Scientist: The target is dynein light chain from Paragonimus: MVTVDIRHTEMEDEMKTAAVDAATHASENFTTEKEMAAYIKSQFDKKFKPVWHCVAGRDFGSYVTHHGGHIIYFYIDDRAFLLFKTG

The starting nanobody, numbered sequentially like the target, is: QVQLVETGGGLVQTGGSLRLSCKASGRTSSILVMGWFRQAPGKERDFVAKIRSYSGGTTYADSVKGRFTISRDNASNMVYLLMNNLKPEDTAVYYCAAYSIYTATLRFSEENAYWGQGTQVTVSS

This is the structural model for those sequences.
Amino acid sequence: MVTVDIRHTEMEDEMKTAAVDAATHASENFTTEKEMAAYIKSQFDKKFKPVWHCVAGRDFGSYVTHHGGHIIYFYIDDRAFLLFKTG
Amino acid sequence: QVQLVETGGGLVQTGGSLRLSCKASGRTSSILVMGWFRQAPGKERDFVAKIRSYSGGTTYADSVKGRFTISRDNASNMVYLLMNNLKPEDTAVYYCAAYSIYTATLRFSEENAYWGQGTQVTVSS
């Protein structure tokens, strides 16, 4: 049972849905947050022009500069994901 | 906000094949997962297959692995279920389902999905 909580985003439906899909897939198929973040970043670089960055973990704060419209911060259960684009 | 329409059901003999289609319309960019369930008379609705919209990952019920193939055409918002080597126990109403990022949870269950009307598949012996 997986609960998604989108805390902050500037994305439209397509990117938003793709981010949740990628993170859900990563959570099911990898055990470390580093592997999950790497997978998500890689998928977004392929699908939505580089350069993307992803942080996955628990109990972190963040403040980043990003390309407009290209940020999402969300939880899958108790794990946070920050995904954003620079360039 | 998402509407689903199934087509392709019918009567087929044991060993035969059918392809079911499901067209999604409305707010389709928010669809995270699409798939198929089936309900035989007097039974609960059972999971058949699902496909993720963006990663493309597929999952099948054990009873249909190797016989059924789910696929998706993103351009047309169509999902297909190719059913080969059909058996009488595959007889059921088949329902297309879709999960949106705006559902309360991302469980692939009846309570959190948009549903089509169903299409009857009957496999004669």

All structures and binding effects here are computed predictions, not measurements.

What does S29L/R107S do?

Colleague: It is expected to help, and becomes the reference. In CDR1, L29 keeps serine's backbone hydrogen bond to target T17 and its contact with D13, while its longer side chain also reaches E14. In CDR3, R107 only grazes target M1, and S107 makes no lasting contact. The added packing may explain the gain, though the mutations arrive together.

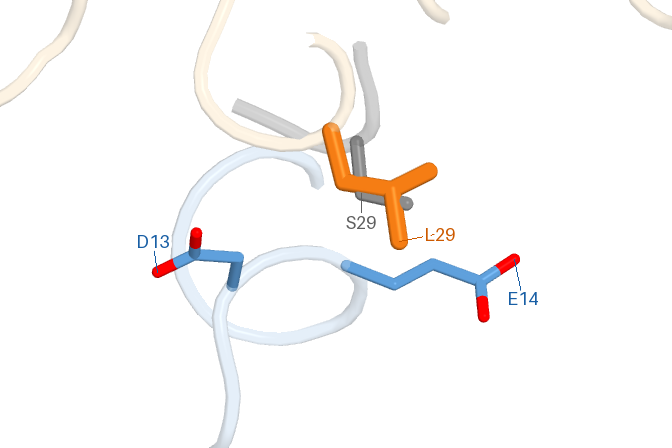
S29L near target D13 and E14, with old side chains gray, new ones orange and target residues blue. Only one of the repeated predictions is pictured each time, with dashes for its possible hydrogen bonds; the text counts only contacts that most of the models share.

Scientist: How about S30N/Y102E?

Colleague: That is expected to hurt. N30 settles against target D13, but replacing Y102 in CDR3 removes hydrogen bonds to target D13 and K16, and the binder's L29 leaves D13. Glutamate finds no stable partner, perhaps because the aspartate repels it.

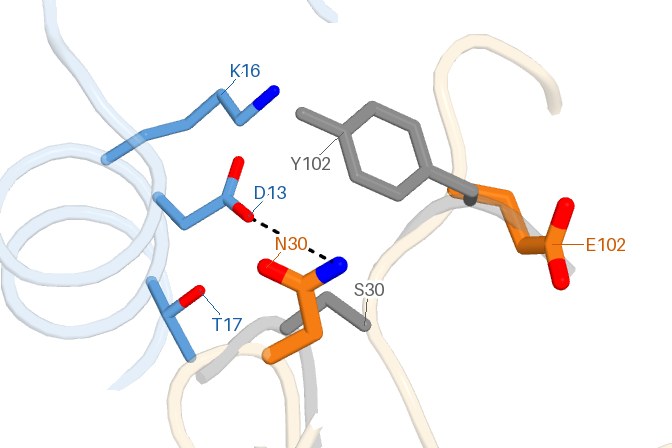
S30N/Y102E with target D13, K16 and T17.

Scientist: And Y54W/Y102F?

Colleague: The pair is predicted to hurt. In CDR2, the larger W54 reaches target K47 and F48 but gives up T17 and the backbone hydrogen bond to D21. F102 still rests on target D13 but lacks a hydroxyl for hydrogen bonding. Either loss could matter.

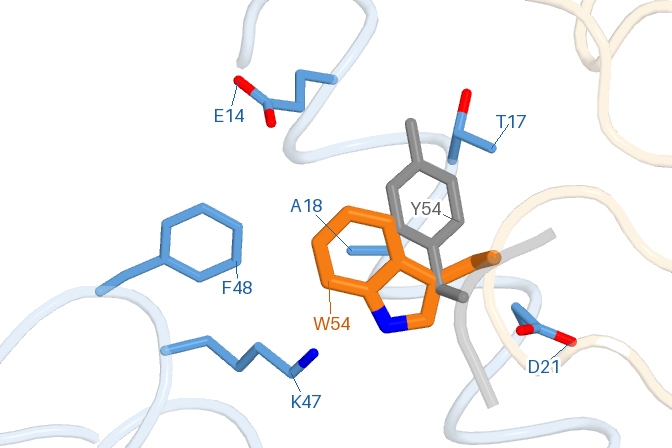
Y54W with target T17, D21, K47 and F48.

Scientist: What happens with L32N/S55D?

Colleague: It is expected to hurt badly, and no reliable binding arrangement emerges. In the reference, L32 of CDR1 covers target T17, V20 and D21 on a helix, while S55 of CDR2 hydrogen-bonds to D21. Asparagine plausibly removes nonpolar cover, and aspartate would put like charges together.

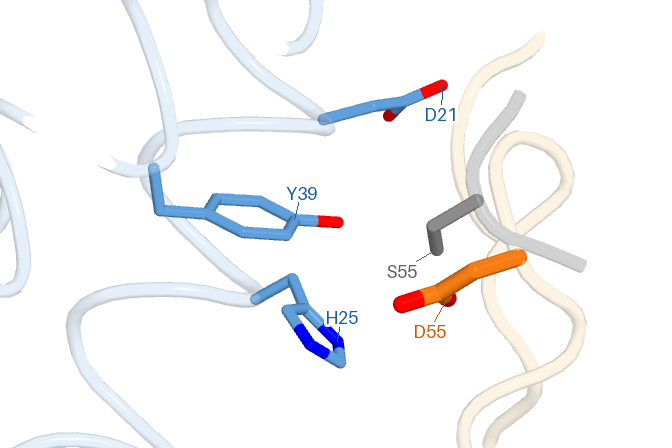
S55D with target D21, H25 and Y39.

Scientist: What about S53L/S55R?

Colleague: This should also hurt a lot, with the pose left uncertain. The binder's S53 and S55 both sit by target D21. Arginine would complement that charge, but there may be too little room for bulkier side chains.

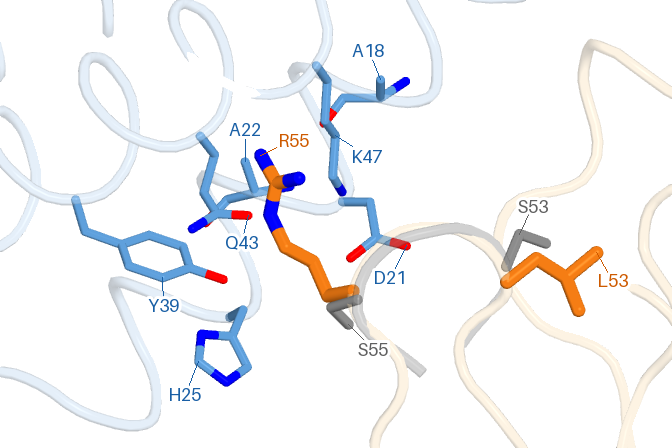
S53L/S55R laid onto the earlier pose, near target D21, H25 and Y39.

Scientist: What comes of L106I/F108L?

Colleague: It is expected to help greatly, and becomes the reference. Neither CDR3 position holds the target steadily beforehand. Now I106 makes a backbone-to-backbone hydrogen bond with target V4, and L108 does so with V2 while packing against both valines. The binder's A104 pairs with target I6, T105 hydrogen-bonds to D5, and R52 to T24, although Y102 loses its hydrogen bonds. CDR3 appears to lie alongside the target's first strand, as in a beta sheet. Isoleucine favors that extended shape and leucine suits the valines, but their contributions cannot be separated.

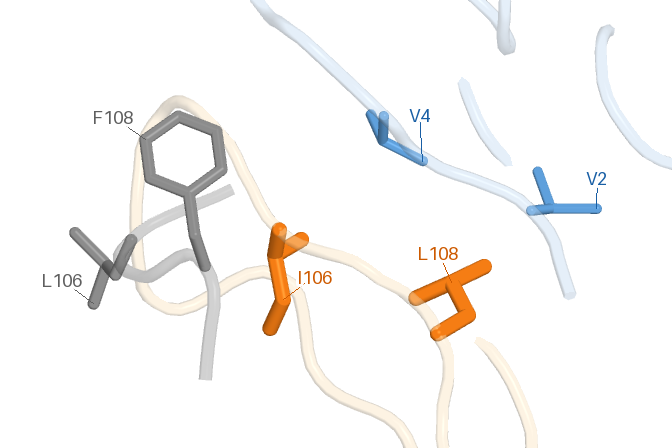
L106I/F108L with target V2 and V4, the old binder laid onto the new pose.

Scientist: How does Y54F/S109R fare?

Colleague: The prediction is that it hurts considerably. Without the hydroxyl, F54 loses packing on target E14 and T17 and the hydrogen bond involving backbone at K47. In CDR3, R109 touches target M1 as serine does, but neighboring L108 slips off target V4.

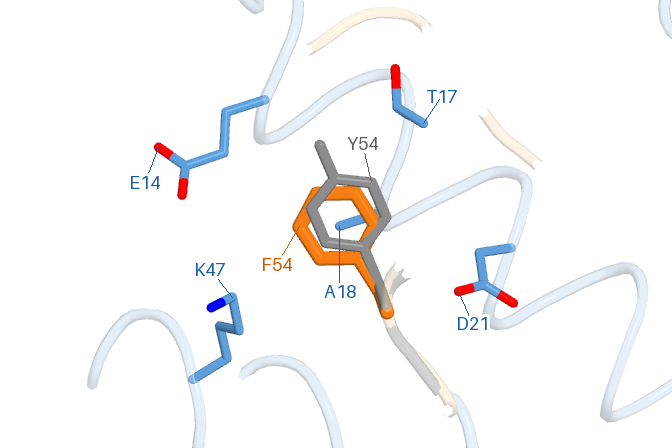
Y54F with target E14, T17, D21 and K47.

Scientist: And I31Y/S107T?

Colleague: Expect it to hurt severely, with no dependable pose. I31 in CDR1 merely brushes target T17, and S107 skims target M1 through T3. Such faint contacts do not explain the result.

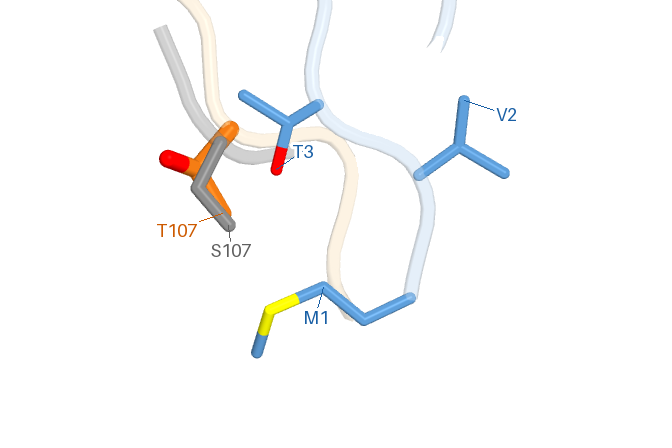
S107T with target M1, V2 and T3.

Scientist: What does R52H/I101T do?

Colleague: It is expected to hurt substantially. R52 in CDR2 lies along the target helix, hydrogen-bonding to T24 and forming a salt bridge with E28. Shorter, mostly neutral histidine trades these for a hydrogen bond to D21. In CDR3, T101 keeps isoleucine's packing on target T17 and V20 and adds a hydrogen bond to T17, so the arginine looks the likelier loss.

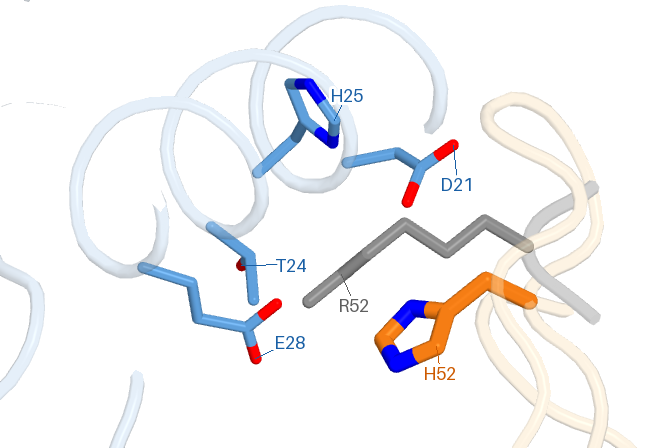
R52H with target D21, T24, H25 and E28.

Scientist: What about L29S/Y54F?

Colleague: Together they should hurt markedly. Restoring S29 keeps the backbone bond to target T17 but abandons E14. F54 also leaves target E14 and T17, shifting toward Q43 and F48. The binder's Y102 regains target D13, apparently without compensating.

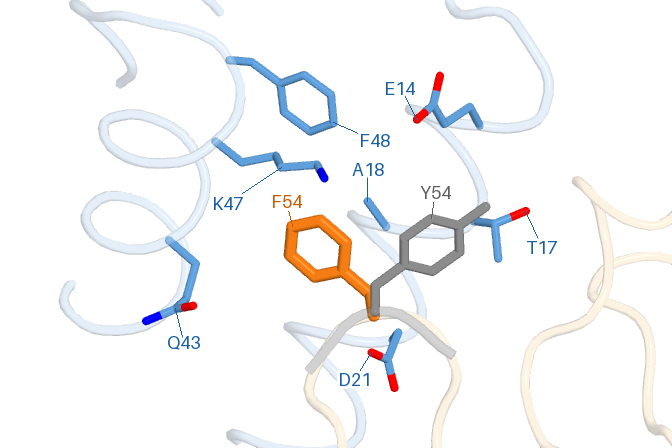
Y54F with target E14, T17, Q43 and F48.

Scientist: And L29S/A104L?

Colleague: This is predicted to hurt heavily. S29 touches target D13 instead of E14. L104 loses alanine's backbone pairing with target I6, and the binder's T105 and I106 release D5 and V4. A larger side chain may keep CDR3 from lying against the strand.

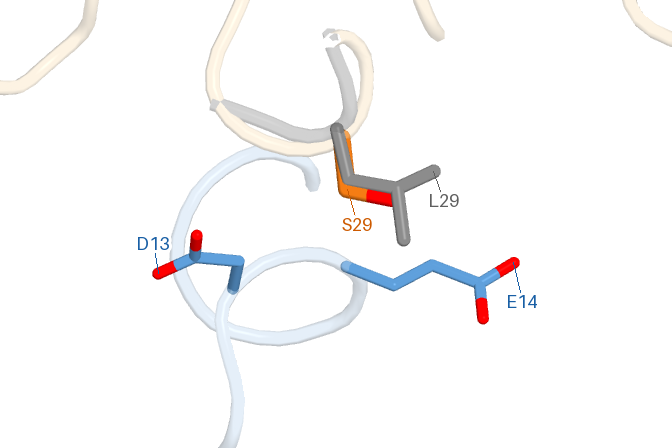
L29S with target D13 and E14.

Scientist: How about L29S/S107P?

Colleague: It is expected to hurt a great deal. S29 again misses target E14, and in CDR2 the binder's S53 loses its backbone bond to target D21. P107 gains contact with target M1, but proline restricts the backbone and may fit an extended segment poorly.

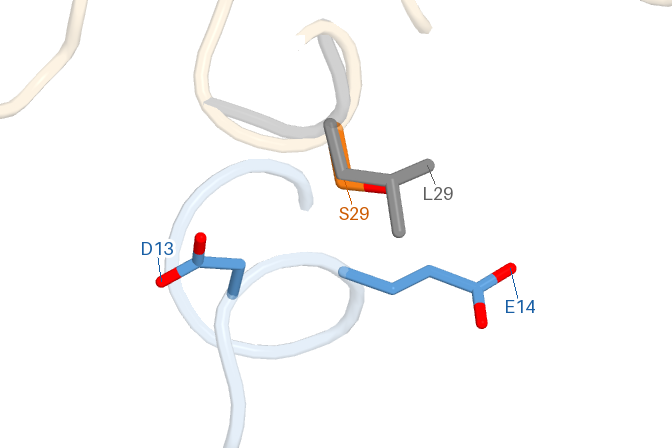
L29S beside target D13 and E14.

Scientist: What happens with I31Q/S55K?

Colleague: The pair should hurt sharply, and no convincing complex forms. Lysine replaces the small serine bonded to target D21, while glutamine replaces an isoleucine with little target contact. Every candidate changing S55 so far loses the pose, suggesting a tight fit, though each carries another mutation.

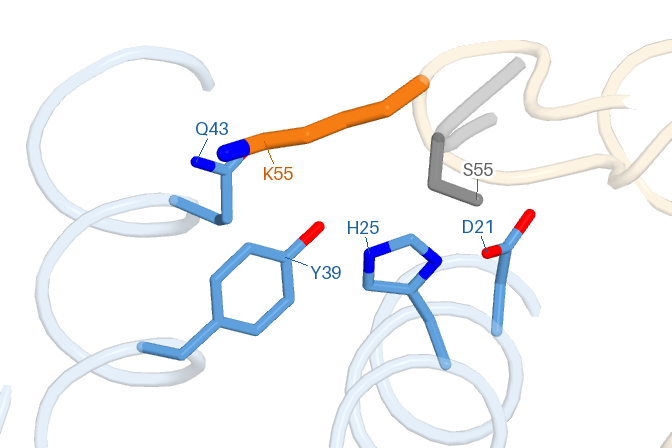
S55K laid onto the earlier pose, near target D21, H25 and Y39.

Scientist: And I31V/R52G?

Colleague: It is expected to hurt strongly. V31 grazes target T17 just as isoleucine does, but G52 has no side chain to reach T24, H25 or E28. The binder's K50 takes over the salt bridge to E28, which suggests that charge pairing alone cannot replace arginine's packing and hydrogen bonding.

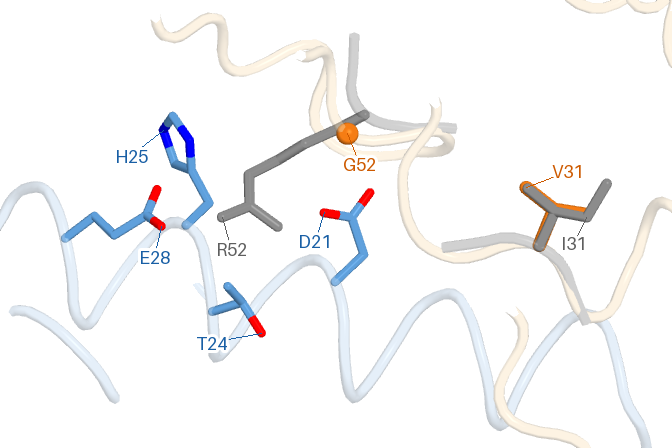
I31V/R52G with target D21, T24, H25 and E28.

Scientist: What of I31S/L108K?

Colleague: That is predicted to hurt badly, leaving no trustworthy pose. Lysine would bring a charge to where L108 covers target V2 and V4, a likely mismatch. Serine at 31 could also matter if isoleucine supports the shape of CDR1.

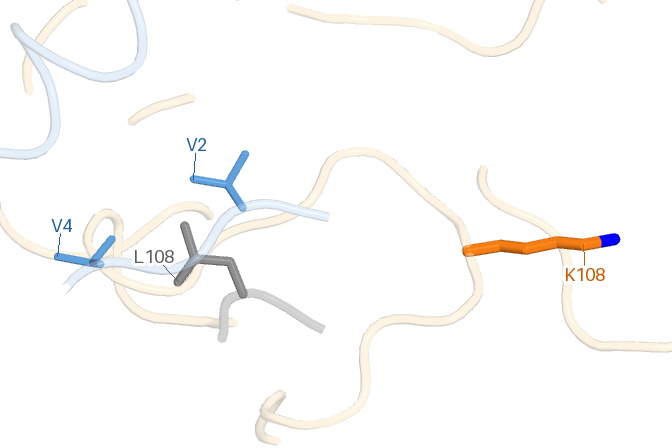
L108K laid onto the earlier pose, near target V2 and V4.

Scientist: How does L29I/S109G do?

Colleague: It should hurt considerably. I29 keeps target E14 but loses the backbone bond to T17, perhaps because it branches closer to the main chain. Flexible G109 hardly meets target M1, and the binder's L108 stops packing on V2.

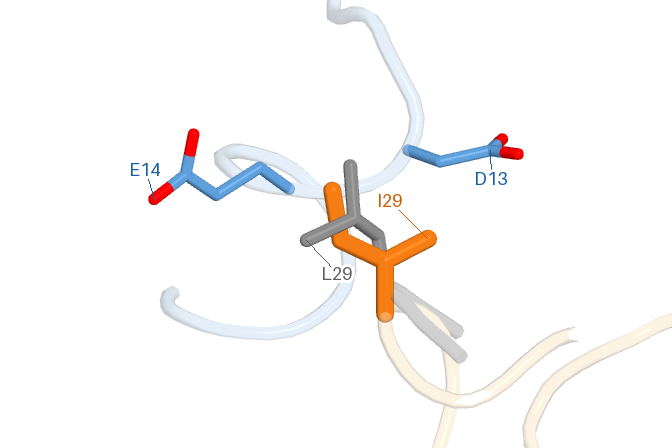
L29I with target D13 and E14.

Scientist: And Y54F/L108I?

Colleague: Expect it to hurt a lot. F54 again gives up target E14 and T17. I108 preserves the backbone bond to target V2 but packs on neither valine, so shape seems to matter as well as hydrophobicity.

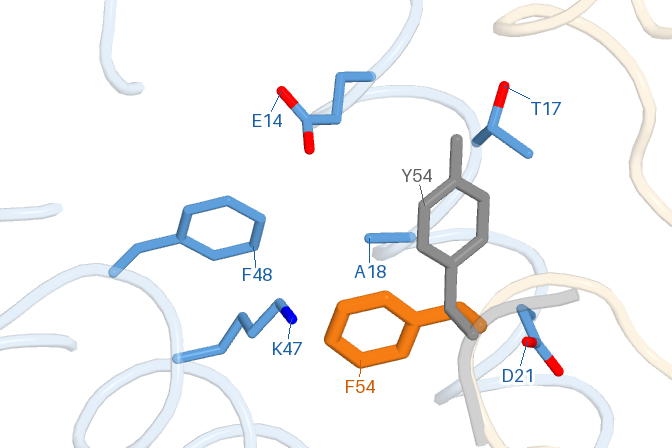
Y54F with target E14, T17, K47 and F48.

Scientist: What does R27Q/I106Y do?

Colleague: It is expected to hurt greatly. In CDR1, neutral Q27 escapes the nearby positive charge of target K16 but forfeits the salt bridge to D13. Y106 rests on target V2 instead of pairing with V4, and the binder's A104 releases I6, suggesting that the ring disturbs the strand alignment.

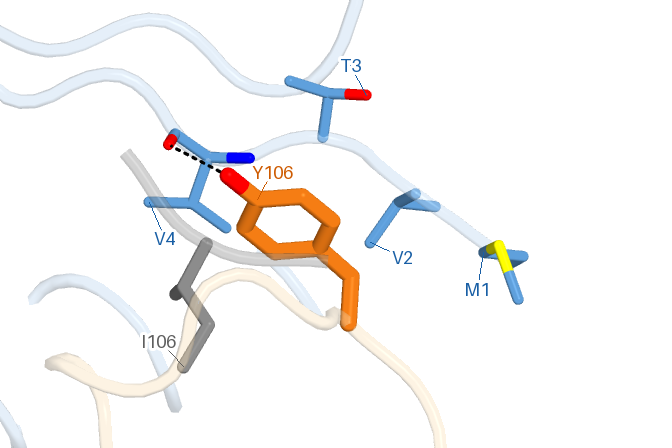
I106Y with target M1 through V4, the old binder laid onto the new pose.

Scientist: What about Y54F/I106R?

Colleague: This is predicted to hurt severely. R106 loses the backbone pairing with target V4 and only skims V2, a nonpolar spot that probably suits its charge poorly. F54 once more leaves target E14 and T17, and the binder's R52 loses its hydrogen bond to T24.

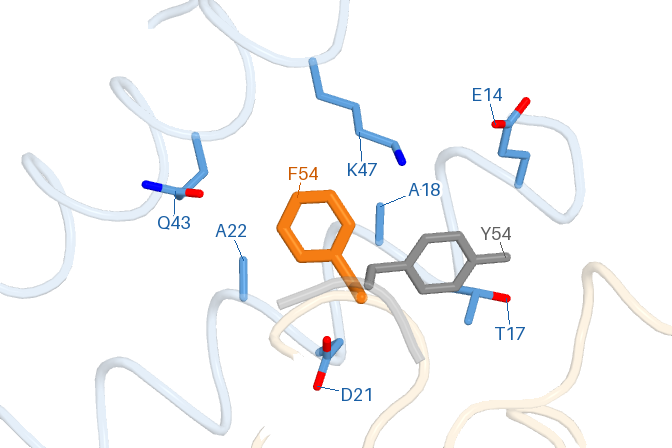
Y54F with target E14, T17, A22 and Q43.

Scientist: Which design comes out best overall?

Colleague: The one carrying S29L/L106I/R107S/F108L, which has a confidently modelled interface and is predicted to bind far better than the start: QVQLVETGGGLVQTGGSLRLSCKASGRTLSILVMGWFRQAPGKERDFVAKIRSYSGGTTYADSVKGRFTISRDNASNMVYLLMNNLKPEDTAVYYCAAYSIYTATISLSEENAYWGQGTQVTVSS

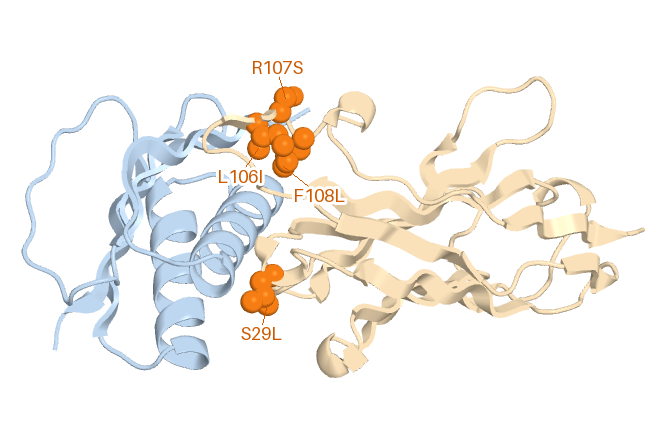
The final complex, with the target pale blue, the binder pale orange and changed side chains as orange spheres.

Scientist: So what does this target want from a binder?

Colleague: The predictions favor gripping both its helix and its first strand. On the helix, they favor binder R27 by target D13, L29 on E14, and nonpolar L32 and I101 over T17 and V20. CDR2 seems to need a long, positive R52 reaching target T24 and E28, small serines at 53 and 55 bonding to D21, and tyrosine with its hydroxyl at 54.

Along the strand, they favor CDR3 backbone pairing with target I6, V4 and V2, using a small A104, a branched I106 and a nonpolar L108, with polar T105 meeting D5.

They disfavor bulk or charge beside target D21, charges against the valines, and large residues at binder positions 104 and 106. Even conservative swaps and changes to the lightly contacting I31 deserve caution. Since mutations come in pairs, each single-position preference remains an inference.